# Designing a minibinder against prefoldin subunit beta

The target is prefoldin subunit beta from a Candidatus Bathyarchaeota archaeon.

Target sequence: MKLLSSIEELPVETQHKLLRLQDLQERLKVITIRKSQYENELHEIQETIAELNNISDETPIYKSTGYVLVRVSRDKILNELNDKKDTLELHIKTLARQESVARAQIQELQKDLTTDLKFLSLSKSSGSR

Starting binder sequence: SSIELNPEEQEVADEAEERVKEDGDPDTIVDLLMDALDKMKKASEENDSAKFRKALIKVIVLLLYLVENSSSD

Modelled complex:
Amino acid sequence: MKLLSSIEELPVETQHKLLRLQDLQERLKVITIRKSQYENELHEIQETIAELNNISDETPIYKSTGYVLVRVSRDKILNELNDKKDTLELHIKTLARQESVARAQIQELQKDLTTDLKFLSLSKSSGSR
Amino acid sequence: SSIELNPEEQEVADEAEERVKEDGDPDTIVDLLMDALDKMKKASEENDSAKFRKALIKVIVLLLYLVENSSSD
Repeated sequence: MKLLSSIEELPVETQHKLLRLQDLQERLKVITIRKSQYENELHEIQETIAELNNISDETPIYKSTGYVLVRVSRDKILNELNDKKDTLELHIKTLARQESVARAQIQELQKDLTTDLKFLSLSKSSGSR
Repeated sequence: SSIELNPEEQEVADEAEERVKEDGDPDTIVDLLMDALDKMKKASEENDSAKFRKALIKVIVLLLYLVENSSSD
């Protein structure tokens, strides 16, 4: 009995729940990876802002372009980093919301499946052993 | 675009099918289903998609066998 060709023998509602669980879990994985990437970038930016706030406006600051270093204004780079920080914080908040929703939907579907299985168990193994 | 199994996932499906064929008692199948659902929940909490998918495949196999046997009682 092949798994893919046999799944259609399940009740349509159960098929829908199983496929939706797989979809939600894949979405949750993507959300969590993306959130972690933003959190890491945010951490690096916060450390850089803290360091820049501990030096004078007169201290020369250089930004790497990969091949060369370019002198930049401390105030300009701080403004850019603070704007980036605010953007990252908003992205992380949105992803945390999406993560919470996905986890709640997964939990509800798993609860529904558990309930369905308990009904099947009662109808099949009534009188227990 | 649907559910396609890699070799490791196919092994999970084959093992579950062999287990059911050797001991197809409905009470045993329900116990195995409850265990697989618990593993699925734990995999989701760990955000481990590979482990989650393996547990889901096991649930599907066990459900197919349970439904087939319960309808022909």

All structures and binding effects described here are computed predictions, not experimental measurements.

## The binder's second helix

What does S44L do in the binder's second helix, where the serine hydrogen-bonds to target Q25 and, through the backbone, to R103? The variant scores about level with the starting design, which remains the current lead. Leucine keeps the backbone bond and rests against target R103 and I106, but gives up the bond to Q25, while binder L63 loses touch with target L117. Gains and losses may simply cancel.

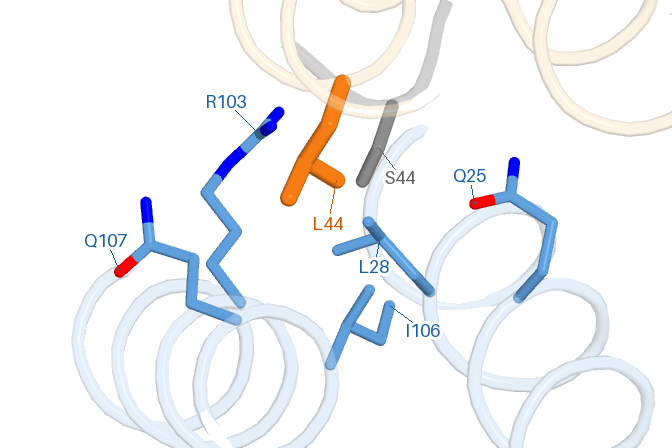
S44L beside target Q25, R103 and I106, with the old side chain in gray, the new one in orange and target residues in blue. Throughout, dashed lines are the polar contacts of just the one model drawn; only those that persist from model to model count as bonds in the text.

On the same helix, L37 lies against target T114 and L117, so how does L37K fare? It is predicted to impair binding and is dropped. The model cannot place this binder with confidence. A likely reason is that lysine brings a charge, costly to bury, to a largely nonpolar patch.

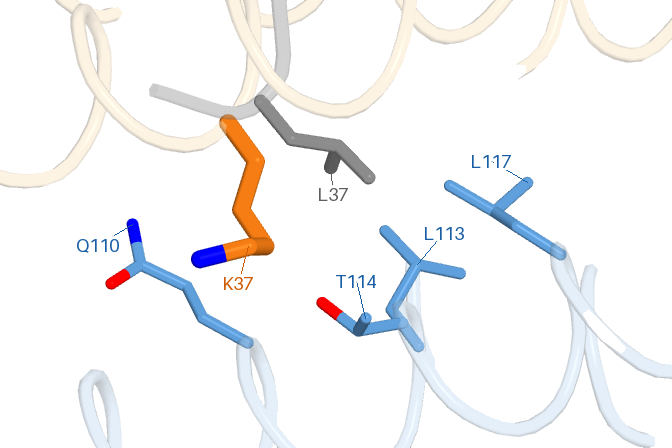
L37K with target L113, T114 and L117.

## The third helix and its surroundings

Binder I60, in the third helix, touches target L3, I7 and L18. What happens when I60V removes one carbon? This variant scores above the starting design and becomes the current lead. Valine now meets target L4, and binder M34 loses its contact with target L117. The contacts alone do not explain the gain, though a smaller side chain may let the target's N-terminal segment settle more comfortably.

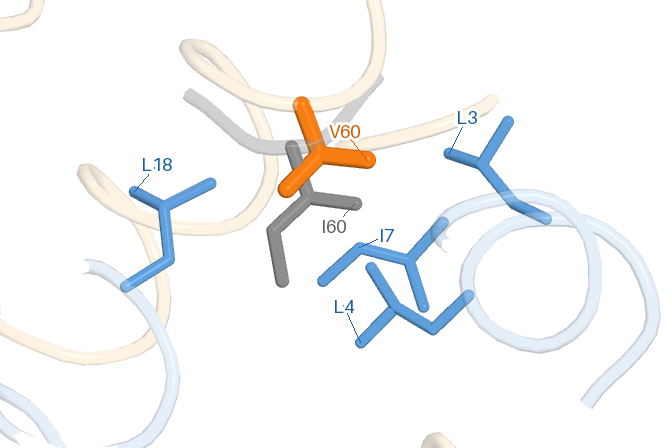
I60V among target L3, L4, I7 and L18.

What about F52Y, R53F and I57L together? In this helix, F52 sits against target L21 and Q25, R53 grazes Q22, and I57 touches L3. The variant scores far below the current lead. No reliable complex emerges, and the loss cannot be assigned to any one of the three changes.

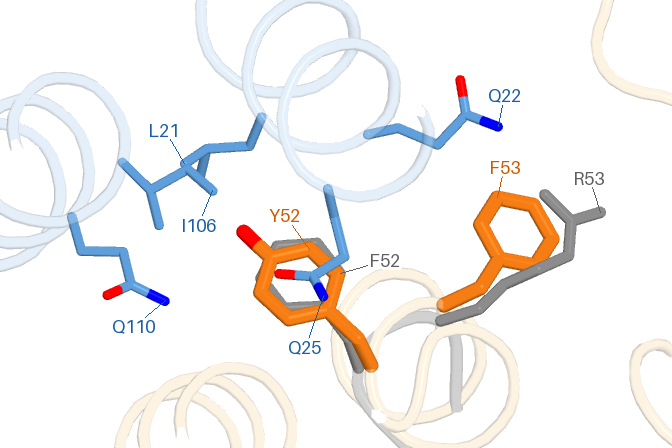
F52Y and R53F near target L21, Q22 and Q25.

Suppose F52L alone replaces the ring that meets target L21 and Q25: what follows? The change is predicted to diminish binding sharply, and phenylalanine stays. The binder's placement becomes uncertain. Leucine is still hydrophobic, so the inference is that this site also needs the reach or flat face of a ring.

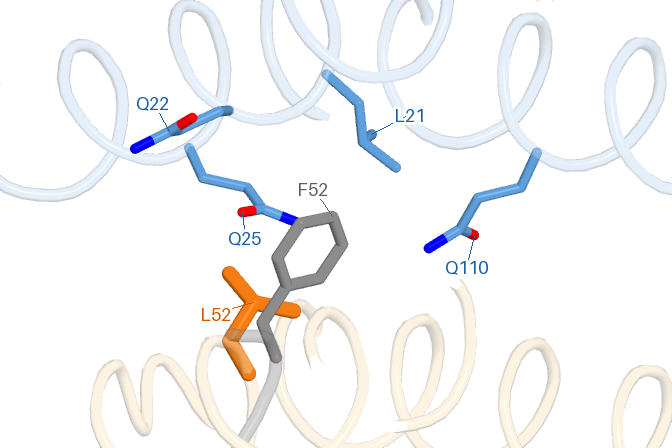
F52L facing target L21, Q22 and Q25.

## The rim and the neighborhood of target Q110

Binder E4 in the N-terminal loop, A13 in the first helix and E45 in the second only brush target M1, L3 and R103, respectively. What comes of E4Q, A13K and E45L? Together they are predicted to impair binding severely, and none is kept. There is no dependable model of the complex, and such faint original contacts do not explain the loss.

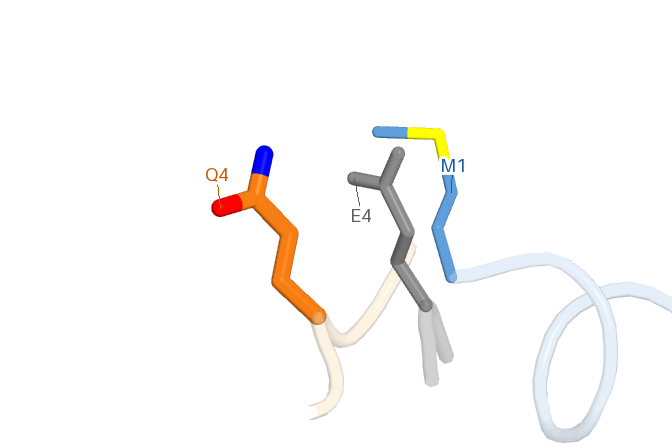
E4Q next to target M1.

How does S44L behave alongside F52W and S71R? In the current lead, S44 hydrogen-bonds to target Q25, F52 leans on L21 and Q25, and S71, in the third helix, has no lasting target contact. The combination is predicted to boost binding, and all three changes carry forward.

Tryptophan keeps the old ring's partners and adds a hydrogen bond to target Q110. L44 lies along target R103, I106 and Q107, with a backbone bond to R103, while R71 finds no steady partner. Binder M40 also gains contact with Q110, though binder N47 loses its bond to Q25. A broad ring that can donate a hydrogen bond is a plausible source of the gain, especially as S44L was neutral earlier, but no variant tests F52W alone.

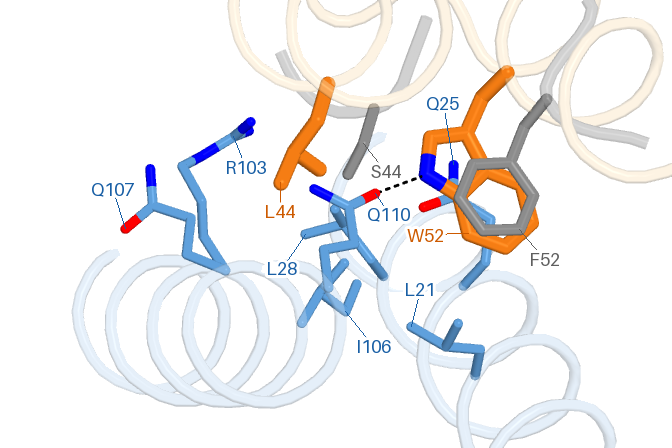
S44L and F52W with target L21, Q25, R103, I106 and Q110.

With M40 of the second helix now touching target Q110, what is the effect of M40I? The variant scores far below the current lead, so methionine remains. The model offers no trustworthy arrangement of the two chains. Isoleucine is shorter and branches next to the backbone, so it may not fit a space that flexible methionine can thread.

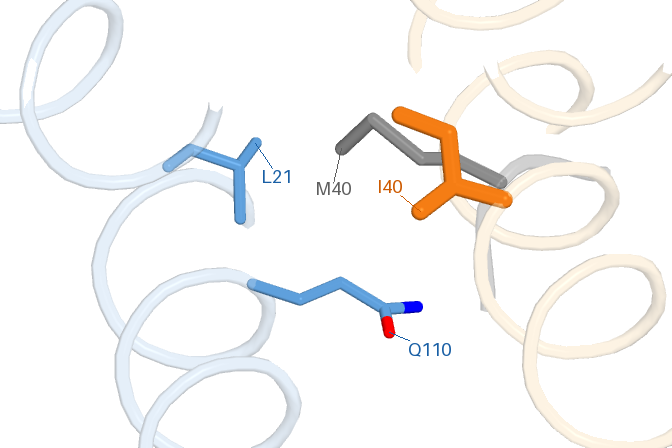
M40I near target L21 and Q110.

## The target's N-terminal segment and nearby helices

In the binder's N-terminal loop, L5 rests on target M1. What does the polar change L5T bring? It is predicted to improve binding and joins the current lead. Threonine hydrogen-bonds to the backbone of target K2, although binder V61 and L64 lose contacts with target L3 and S6. A loop leaves backbone groups free to pair, so a small hydroxyl-bearing side chain may hold this segment better than leucine does.

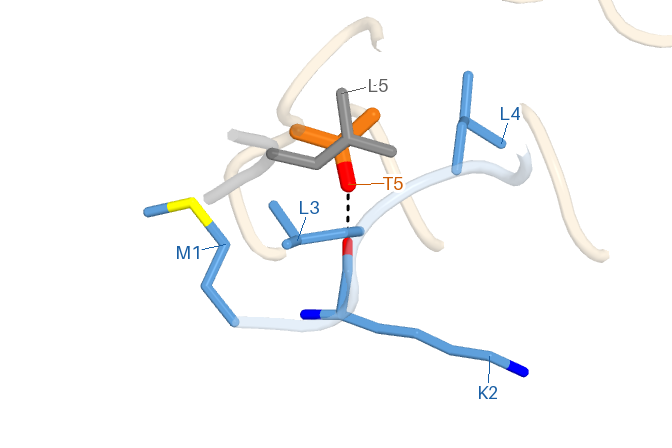
L5T alongside target M1, K2, L3 and L4.

What if M34I, L37H and V60F alter the second and third helices at once? Here M34 touches target L117 and K118, L37 touches T114 and L117, and V60 touches L18. The trio is predicted to diminish binding greatly and is set aside. No convincing complex is found. Polarity at 37 and bulk at 60 are both suspects, but their effects cannot be separated from each other or from M34I.

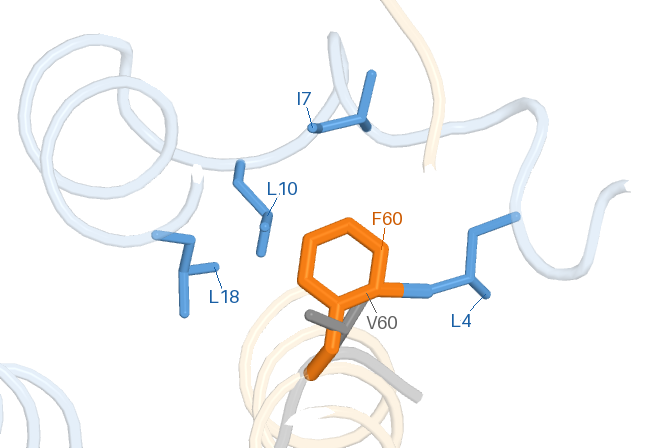
V60F among target L4, I7, L10 and L18.

And how does V60M do by itself, at the binder position that meets target L18? It scores far below the current lead. Methionine keeps L18 and reaches target I7, and new contacts appear elsewhere, while binder L44 loses target Q107. These contacts do not account for the drop. Since valine also outscored isoleucine, the site probably has little room for a larger side chain.

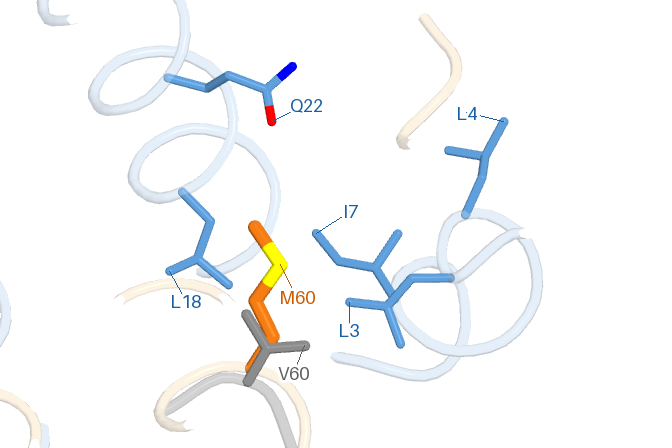
V60M with target L4, I7 and L18.

Binder E4 now touches target L3, L44 lies along R103, I106 and Q107, and L63 in the third helix meets L10 and L117. Where do E4D, L44M and L63M take the design? The variant is predicted to impair binding heavily, and the current lead stands. Its binding geometry is unresolved and the culprit unknown, although each change preserves the general chemistry of its side chain.

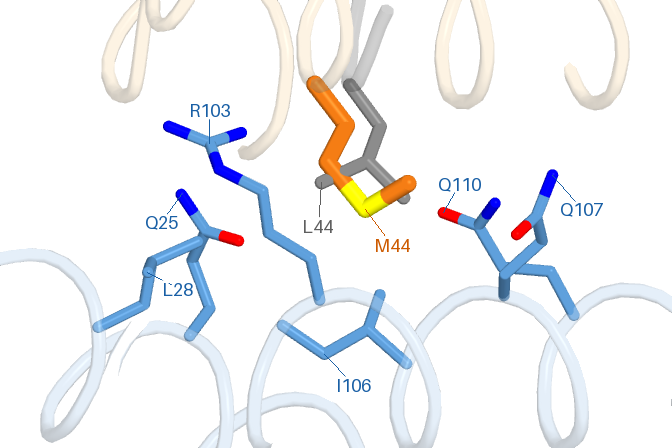
L44M beside target R103, I106 and Q107.

## The surfaces around target L18 and L113

L56, in the binder's third helix, makes only glancing contact with target L18. What does L56F make of this position? The variant scores above the current lead and takes its place. The ring spreads across target L18, L21 and Q22. Binder L63 and V67 gain contacts with target L18 and L10, respectively, while binder V30 loses target S121. Phenylalanine seems to fill space that leucine left open.

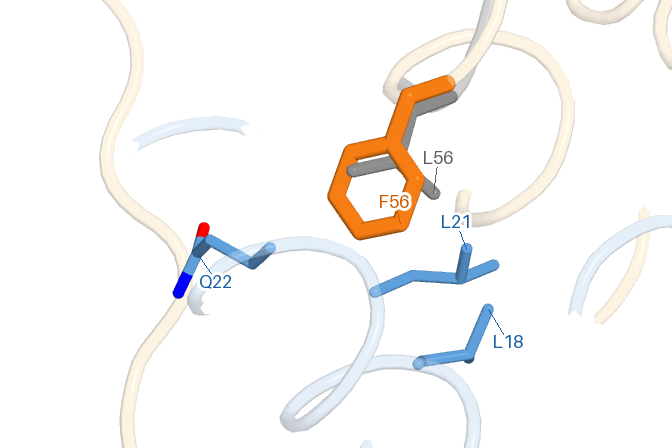
L56F facing target L18, L21 and Q22.

One turn along, V59 just skims target L113, so what does V59A do? Predicted binding is essentially unchanged, and valine is retained. Alanine has no steady target contact, which suggests that this position contributes little directly. Elsewhere, binder T5 loses its bonds to target K2, perhaps offset by new contacts with target L3 and S121.

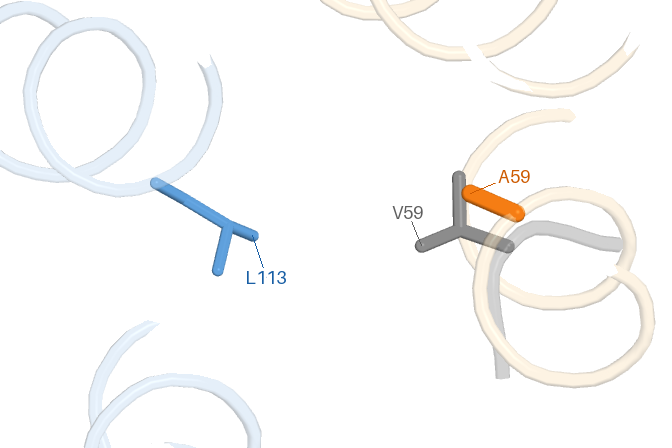
V59A near target L113.

Binder V60 sits against target L4 and L18 at this stage. How does the site respond to V60E? The change is predicted to diminish binding steeply and is discarded. Glutamate only grazes target L18 and Q22, and binder I3 loses both its backbone bond to target L4 and its contact with I7. A longer, charged side chain probably suits this tight hydrophobic spot poorly, unsettling the neighboring loops.

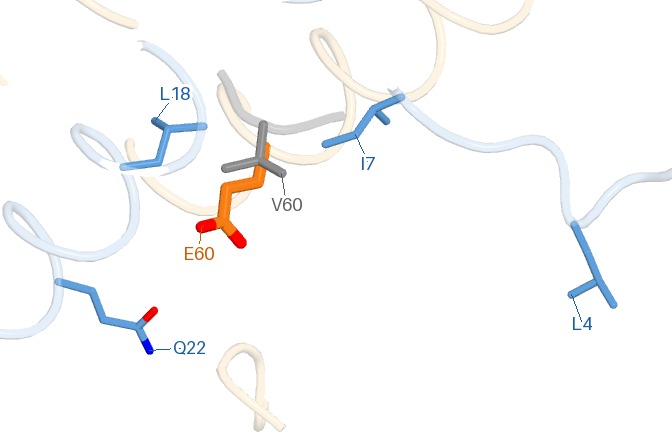
V60E among target L4, I7, L18 and Q22.

## The target's C-terminal helix

M34, in the binder's second helix, lies against target L117 and K118. What difference does M34F make? The variant scores about the same as the current lead, which keeps methionine. The ring holds both contacts and adds target T114, and binder S70 now touches target K124. This site appears to accept either large nonpolar residue without rewarding the extra contact.

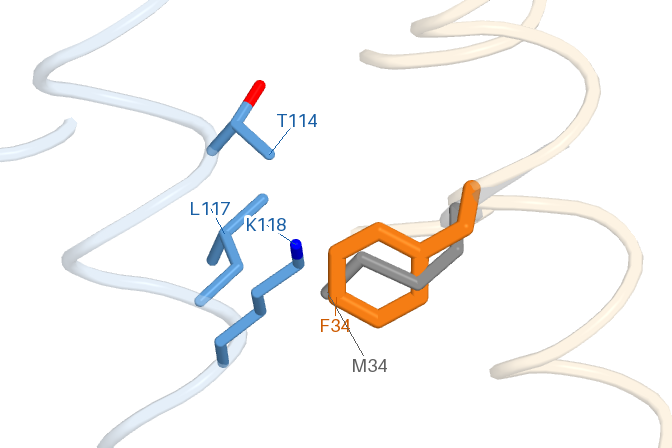
M34F with target T114, L117 and K118.

Further along the same binder helix, K41 hardly reaches target Q110, so what happens when K41D reverses its charge? Binding is predicted to stay much as it was, and lysine stays too. Aspartate forms a hydrogen bond with Q110, but a bond that competes with water may bring little net gain.

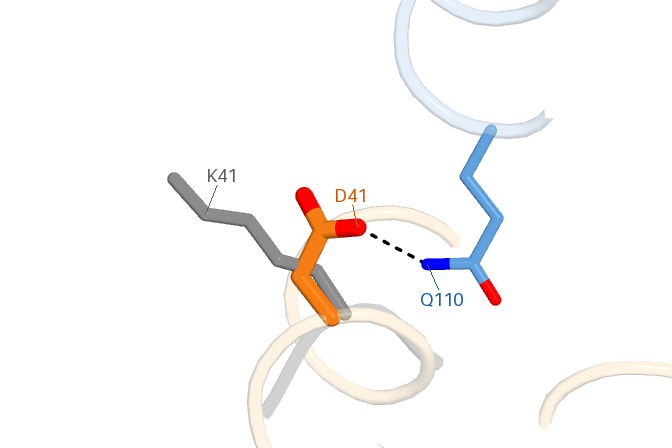
K41D next to target Q110.

## The binder's N-terminal tip

Binder S1 lightly brushes target E8 and L19. What does S1M do there? It scores on a par with the current lead and is not adopted. Methionine settles against L19, but a contact made by a presumably mobile chain end may be worth little.

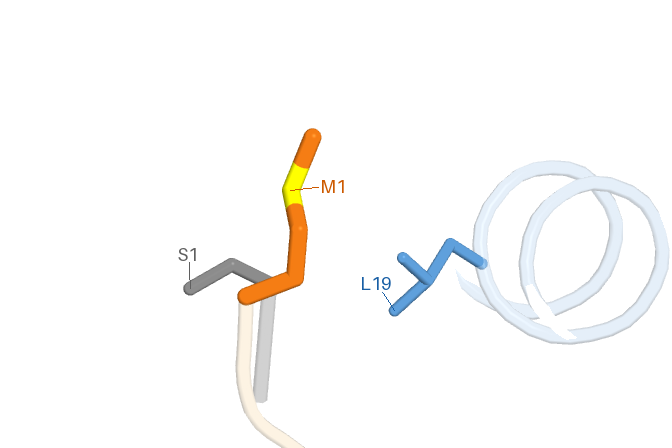
S1M beside target L19.

How does S1V compare, replacing that same loosely engaged serine? Again predicted binding holds steady, and serine remains. Valine makes no lasting target contact, supporting the inference that this position matters little.

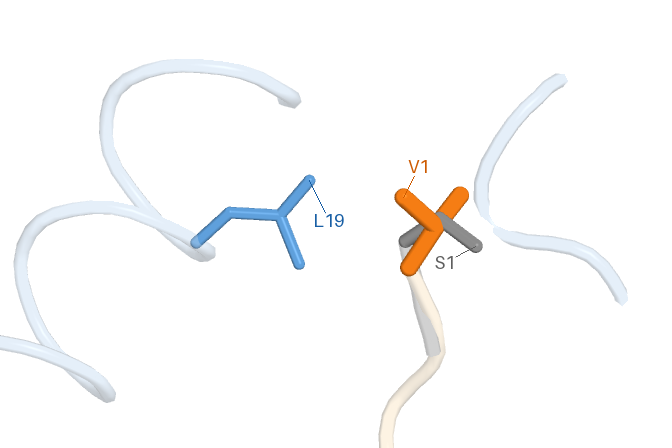
S1V near target L19.

## What the target wants from a binder

The best design carries L5T, S44L, F52W, L56F, I60V and S71R. It scores far above the starting design, and its interface is predicted with confidence.

Final binder sequence: SSIETNPEEQEVADEAEERVKEDGDPDTIVDLLMDALDKMKKALEENDSAKWRKAFIKVVVLLLYLVENSRSD

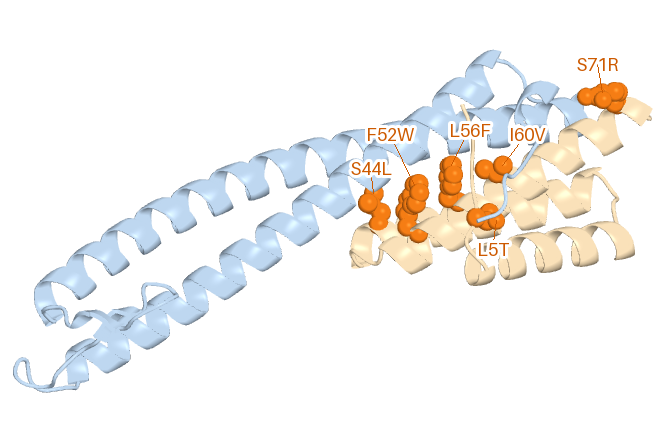
The whole final complex, with the target in pale blue, the binder in pale orange and side chains that differ from the start as orange spheres.

The predictions favor a hydrophobic face whose side chains are sized to each site. On the binder's third helix, that means phenylalanine at 56 over target L18, L21 and Q22, and a small valine at 60 against target L4 and L18. Position 52 appears to need a large ring against target L21 and Q25, with tryptophan also bonding to Q110. Binder L63, L64 and V67 extend this face over target L10, though none was tested alone.

On the second helix, the predictions favor leucine at 37 by target L113 and T114, methionine at 40 by Q110, and methionine or phenylalanine at 34 by L117. L44 covers target R103 and I106 but showed no benefit alone. In the binder's N-terminal loop, they favor threonine at 5 to engage the backbone of target K2, beside a backbone bond from binder I3 to target L4.

The changes to avoid, according to the predictions, are a charge at binder 37 or 60, a longer side chain at 60, leucine at 52 and isoleucine at 40. The changes tried at 1, 41 and 59 make little predicted difference, and an added contact does not by itself mean stronger predicted binding.